Biochemist: The target is a helix-turn-helix domain-containing protein from Mitsuokella.

Target sequence: MEINVVAVRLAMANKGMTLTQLAKKAHISQQTACRYVTHGGNGSAPTFYKIGKALGVEPSSLVLVRQ

Starting nanobody, numbered sequentially: QVQLQESGGGLVMTGGSLRLSCAVSGRTFNIDIFAWFRQAPGKEREFVSGMLVSDGSAYSADSVKDRFTISRDKTKNTVYLQMNSLKPEDTAVYYCAAILEDYDDDGDLLFGEFYWGQGTQVTVSS

Predicted complex (target, then binder):
């Protein structure tokens, strides 16, 4: 599953949440949060679930569909 | 502040194509993401496609994968959404959005403000 960093950043902006706050609320490391927010790449279903819950969005909305 | 103005919406038959344009003006150098959203009647606004300004990487929702392409012309300060193989379920008001990269007082990364256009109606008939 590939990370949609655009969807993650948009959800953060909607909540007014910083990178550190996301990591804390999602119970993930700051390094993991940074990857989902800024770098992208492949993500794991458990981490998508944690970030989705923290941001109040469906985890599937954070998964990238490449053009 | 950033101003966004969409154009190019209209009525199109199923299977047809449209290209939406988003004219961008104002303070543009801090923009992190350009994105397109849409909102159908009775539904929440949903992400369609987005682009990272830093490297031009494009991302799309699963429902529009392989049919919609976001692009940007830096010389015209314009963002586009090419919509192909349109379906009735694509009927919505389409919004252009810009998101700024920002930092709080402690230097922590945030994405502080959404800037939205007024929207342009796309109607896909059978």

Structural biologist: All structures and binding effects here come from computation, not measurement.

Biochemist: Would I regret ordering Ile99Val, in the nanobody's CDR3?

Structural biologist: Not really; predicted binding is about unchanged. The starting design has no reliable pose, and the smaller valine only grazes the target's Leu10 and Ala13. We keep the start as the working design.

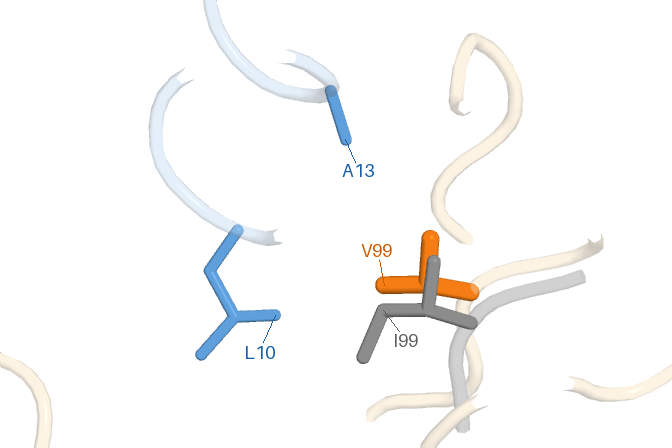
Ile99Val near target Leu10 and Ala13, with the old side chain gray, the new orange and target residues blue. Here and below, any dashes link polar atoms that lie close in one sampled model; the text counts only contacts that most of the models share.

Biochemist: Would Leu52Asp, in CDR2, mature affinity?

Structural biologist: No, predicted affinity falls. Neither version docks convincingly, so contacts can't explain it, though burying a charge in place of leucine could be costly.

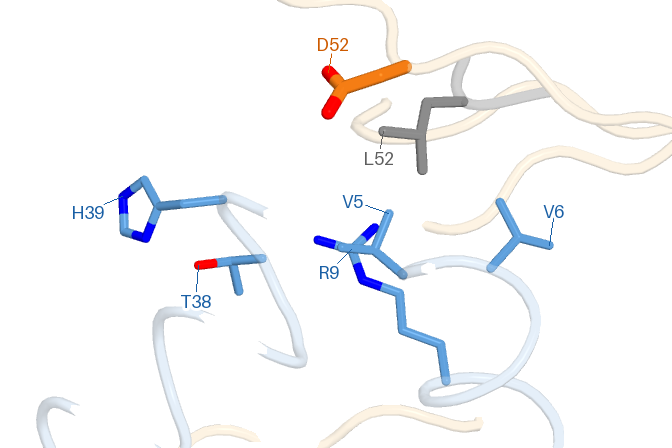
Leu52Asp with target Val5, Val6 and Arg9.

Biochemist: Would you expect Asp104Trp, in CDR3, to destabilise the complex?

Structural biologist: Yes, it is likely destabilised. A large aromatic replaces a small acid, but the pose stays too uncertain to say why that hurts.

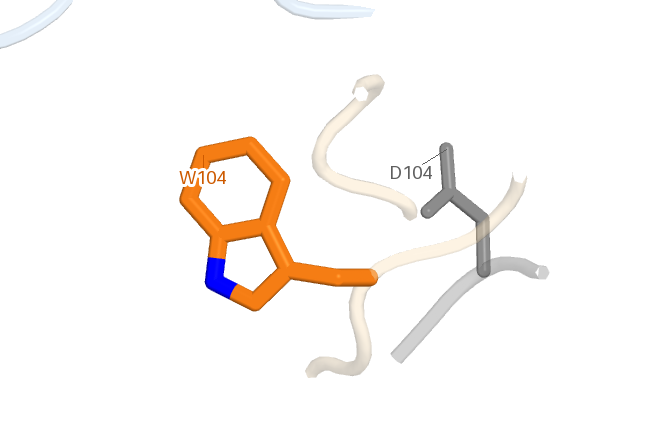
Asp104Trp, old binder overlaid on the new pose, with no target residue close enough to draw.

Biochemist: Do Tyr59Leu in CDR2 and Ile99Ser in CDR3 together strengthen or weaken the complex?

Structural biologist: They are predicted to weaken it. One removes an aromatic ring and the other a hydrophobic side chain, but no clear pose emerges and I can't separate their effects.

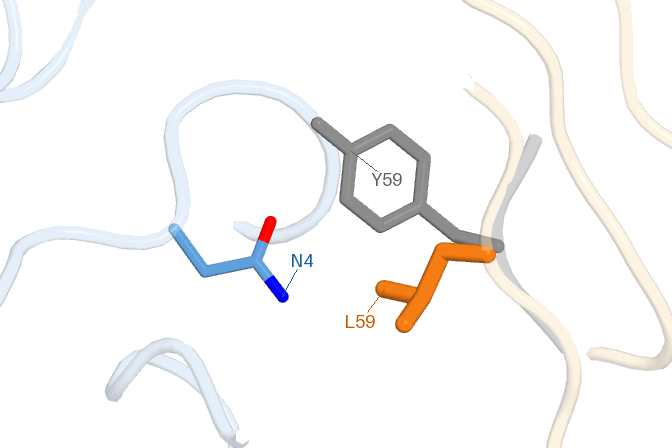
Tyr59Leu near target Asn4, old binder overlaid on the new pose.

Biochemist: Would I regret ordering Leu52Met with Ile99Leu?

Structural biologist: Probably; predicted binding gets worse. Both changes keep hydrophobic character while altering shape, but the docking remains too uncertain to explain the loss.

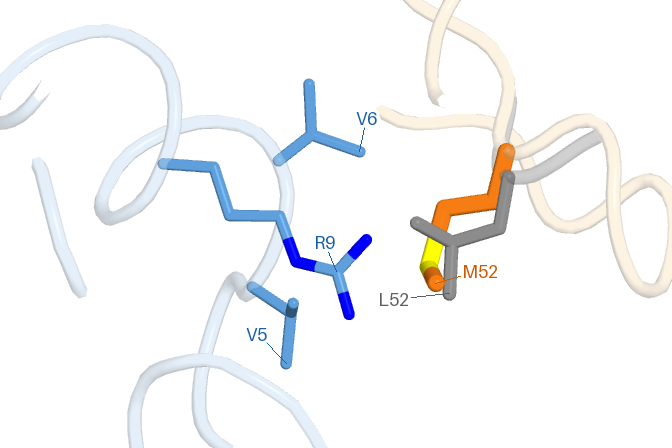
Leu52Met with target Val5, Val6 and Arg9.

Biochemist: Does Tyr59Arg count as affinity-maturing?

Structural biologist: No, predicted affinity stays about flat. Tyrosine had no dependable placement, while arginine rests against the target's Asn4 and Val6, perhaps using its long aliphatic stem. The working design remains the start.

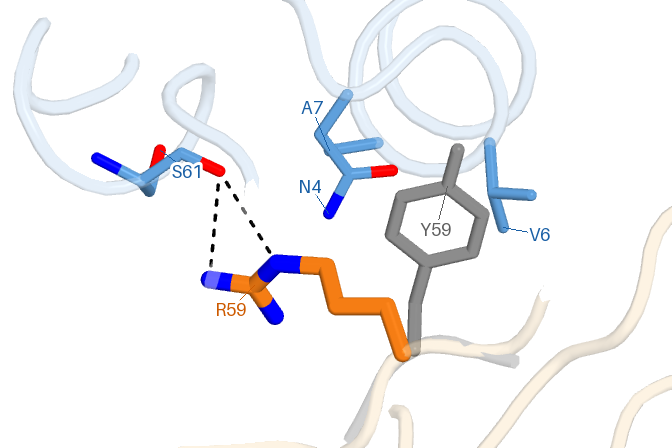
Tyr59Arg with target Asn4, Val6, Ala7 and Ser61, old binder overlaid on the new pose.

Biochemist: Would Gly50Phe in CDR2 plus Asp108Tyr in CDR3 destabilise the complex?

Structural biologist: Likely, yes. Both add bulky rings, but with no trustworthy pose before or after, the cause is unclear.

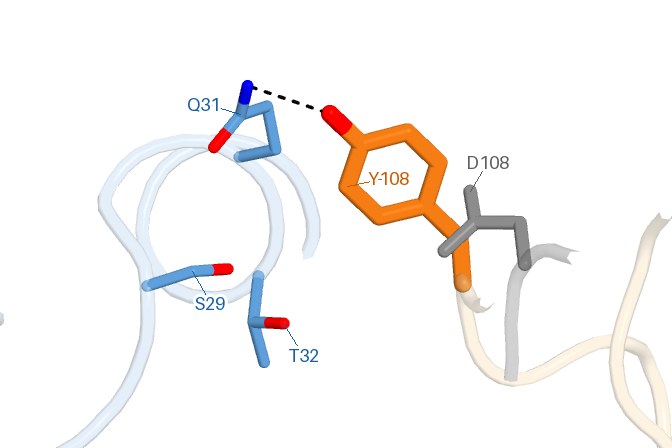
Asp108Tyr with target Ser29, Gln31 and Thr32, old binder overlaid on the new pose.

Biochemist: Does Glu101Arg, in CDR3, strengthen or weaken the complex?

Structural biologist: It strengthens the modelled complex, and this mutant becomes the working design. A defined pose now appears, although Arg101 makes no persistent target contact. Reversing a charge in this very acidic loop may favor a suitable conformation, but that is an inference.

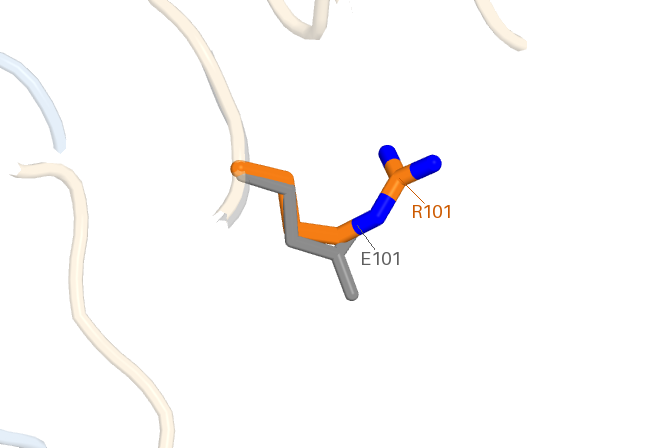
Glu101Arg, with no target residue close enough to draw.

Biochemist: Would I regret adding Asp32Asn in CDR1 and Asp108Lys in CDR3?

Structural biologist: Probably; predicted binding gets far worse. In the working design, Asp32 forms a salt bridge with the target's Arg9, and Asp108 hydrogen-bonds to its Thr18 and Thr20, including the Thr20 backbone. Asparagine lacks the charge, lysine cannot accept those bonds, and the defined pose disappears. Either change could be responsible.

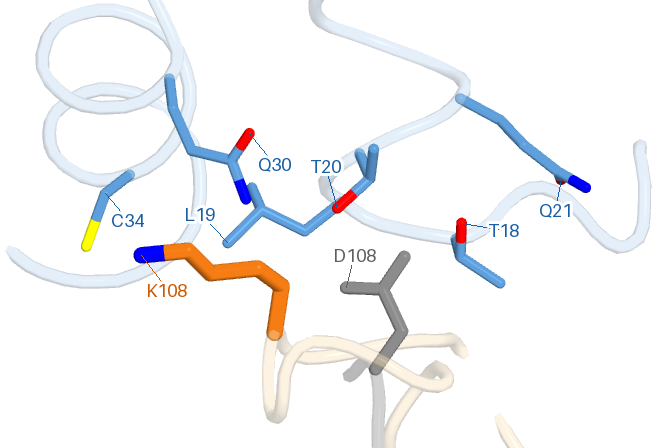
Asp108Lys with target Thr18, Leu19 and Thr20, mutant overlaid on the earlier design's pose.

Biochemist: Would Asp102Leu with Phe114Gly, both in CDR3, mature affinity?

Structural biologist: Yes, predicted affinity rises greatly, and both join the working design. Position 102 has no lasting target contact either way. Glycine gives up Phe114's packing against the target's Leu10 and Ala13, while the nanobody's Lys65 gains contact with target Gln67. Shedding bulk or charge may let the loop settle better, but neither change can take the credit alone.

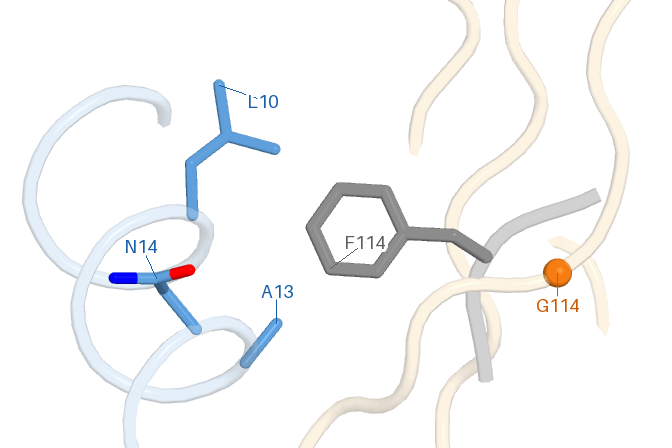
Phe114Gly with target Leu10, Ala13 and Asn14.

Biochemist: Would you expect Leu109Ile with Phe111Ile, in CDR3, to destabilise the complex?

Structural biologist: Yes, the prediction is severe destabilisation. Leu109 made a backbone-to-backbone hydrogen bond with the target's Leu19, and Phe111 nestled among its Arg9, Met12, Ala13 and Val37. The mutant has no reliable pose. Isoleucine's branching near the backbone might disturb the bond, or it might fill the ring's space poorly.

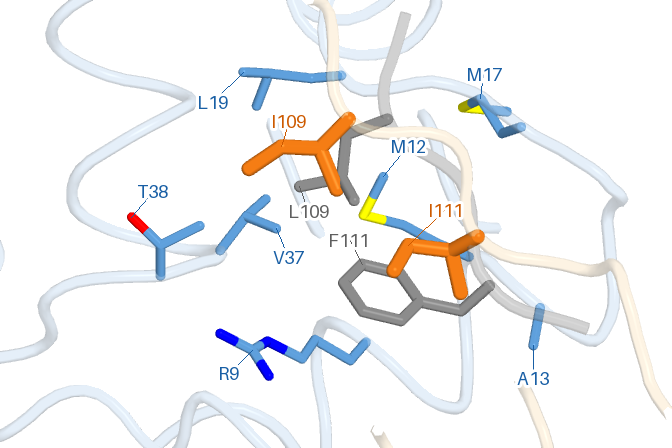
Leu109Ile and Phe111Ile with target Arg9, Met12, Ala13, Leu19 and Val37.

Biochemist: Does Ile33Val, in CDR1, strengthen or weaken the complex?

Structural biologist: It is predicted to weaken it. Isoleucine lies against the target's Val6 and Arg9, and valine, a carbon shorter, no longer holds that contact. The nanobody's Tyr59 also loses target Asn4, and its Lys65 loses target Val65 and Gln67, suggesting a wider shift.

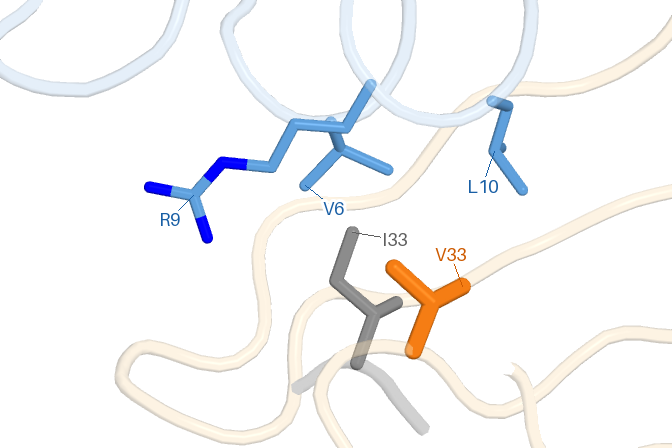
Ile33Val with target Val6, Arg9 and Leu10.

Biochemist: Would I regret ordering Glu113Met, in CDR3?

Structural biologist: No, predicted binding improves, and the working design takes it on. Glutamate had no stable contact, whereas methionine packs against the target's Ala13, a nonpolar helix surface that plausibly prefers an uncharged neighbor. The gain comes despite the nanobody's Asp62 and Lys65 losing touch with target Val65 and Gln67, respectively.

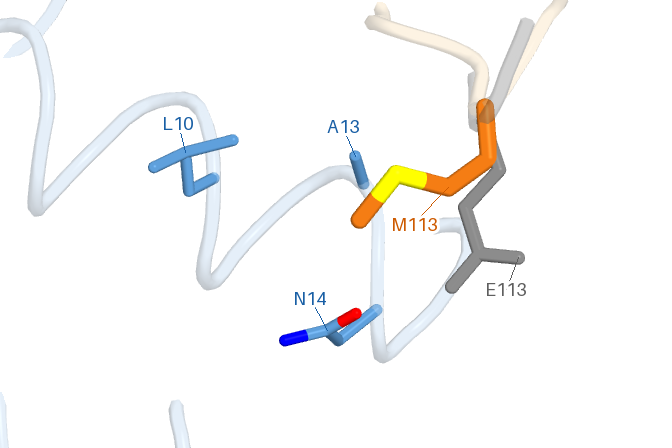
Glu113Met with target Leu10, Ala13 and Asn14.

Biochemist: Is Phe111Ser an affinity-maturing change?

Structural biologist: No, predicted affinity drops sharply. The ring's packing with the target's Arg9, Met12, Ala13 and Val37 goes, along with any dependable pose. Small, polar serine presumably leaves that hydrophobic space empty. Since this change stands alone, it points to Phe111 as an anchor.

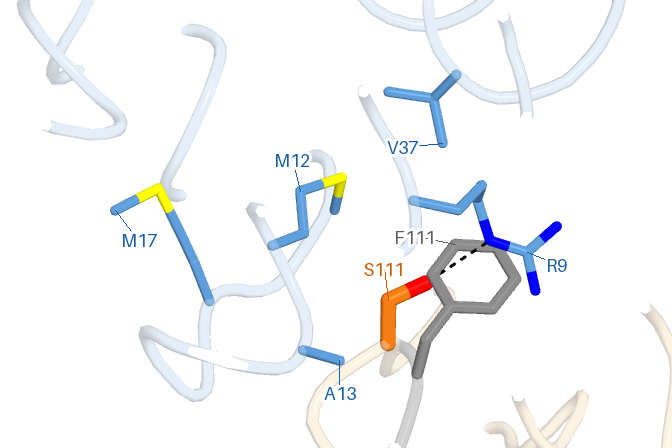
Phe111Ser with target Arg9, Met12, Ala13, Met17 and Val37.

Biochemist: Would Asp108His destabilise the complex?

Structural biologist: Yes, the modelled complex is much less stable. Histidine still touches the target's Thr18 and Thr20, but aspartate's hydrogen bonds are gone. Threonine hydroxyls and a backbone amide suit a compact carboxylate, so contact alone seems insufficient. That also fits the losses in mutants carrying tyrosine or lysine here.

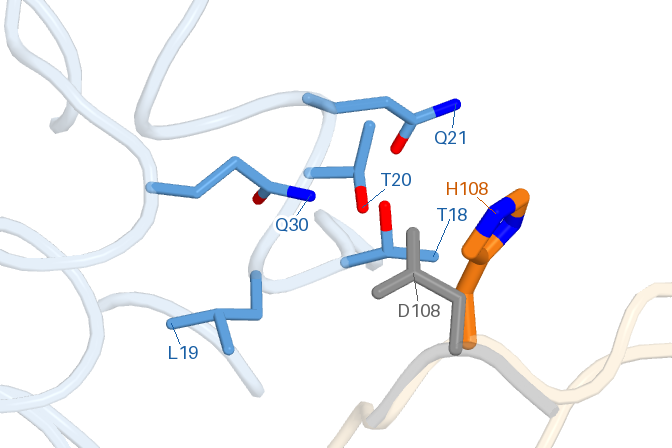
Asp108His with target Thr18, Leu19, Thr20 and Gln21.

Biochemist: Do Ala58Thr in CDR2 and Leu110Ile in CDR3 strengthen or weaken the complex?

Structural biologist: They weaken it greatly in the prediction. Position 58 makes no steady target contact in either form. Leu110 rests on the target's Thr18, and isoleucine extends that to Gly16 and Met17, so lost contacts don't explain the result. Either new branched side chain might strain its local backbone.

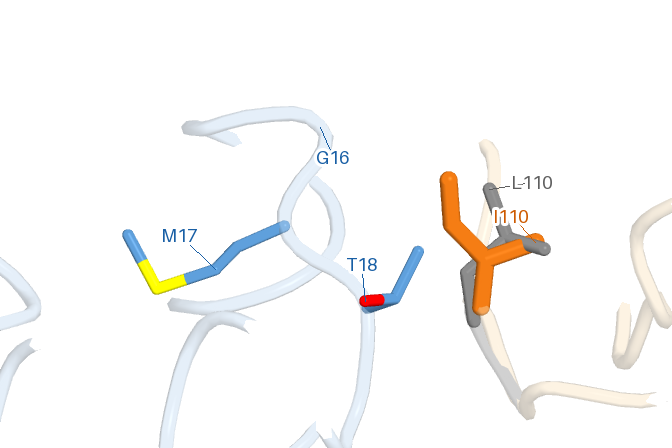
Leu110Ile with target Gly16, Met17 and Thr18.

Biochemist: Which design comes out best overall?

Structural biologist: The one carrying Glu101Arg, Asp102Leu, Glu113Met and Phe114Gly. It has a well-defined modelled interface and is predicted to bind far better than the start.

Its sequence: QVQLQESGGGLVMTGGSLRLSCAVSGRTFNIDIFAWFRQAPGKEREFVSGMLVSDGSAYSADSVKDRFTISRDKTKNTVYLQMNSLKPEDTAVYYCAAILRLYDDDGDLLFGMGYWGQGTQVTVSS

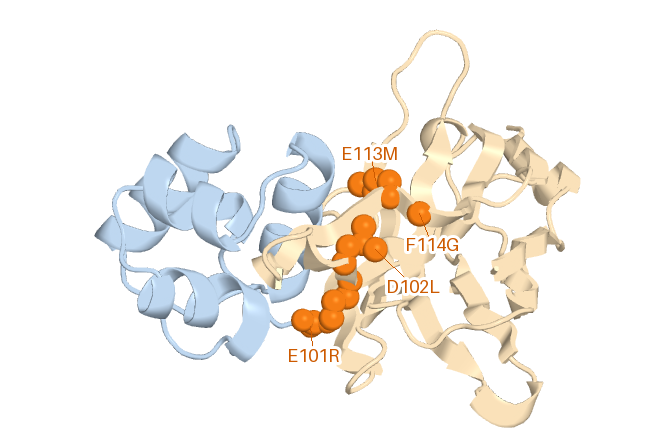
The whole final complex, with the target pale blue, the binder pale orange and side chains that differ from the start as orange spheres.

Biochemist: So what does this target want from a binder?

Structural biologist: The predictions favor hydrophobic cover for the target helix bearing Val6, Arg9, Leu10 and Ala13, with well-placed polar bonds alongside. On the nanobody, that means a large ring at Phe111, the full reach of Ile33 and a nonpolar Met113. Leu52 and Tyr59 add packing on target Val6, and Phe47 and Ile99 on Leu10.

For polar contacts, they favor keeping the nanobody's Asp108 against target Thr18 and Thr20, Leu109's backbone bond to Leu19, and Asp32 paired with Arg9, although the last two are never changed alone. Its framework Asp66 also hydrogen-bonds to target Gln67.

They favor a less acidic CDR3 at positions 101, 102 and 113, even though the nanobody's Arg101 ends up near the like-charged target Arg9. Avoid shrinking binder residues 33 or 111, replacing Asp108 or putting an acid at 52, and be wary of isoleucine at 109 or 110, where mutants fare poorly despite the similar chemistry.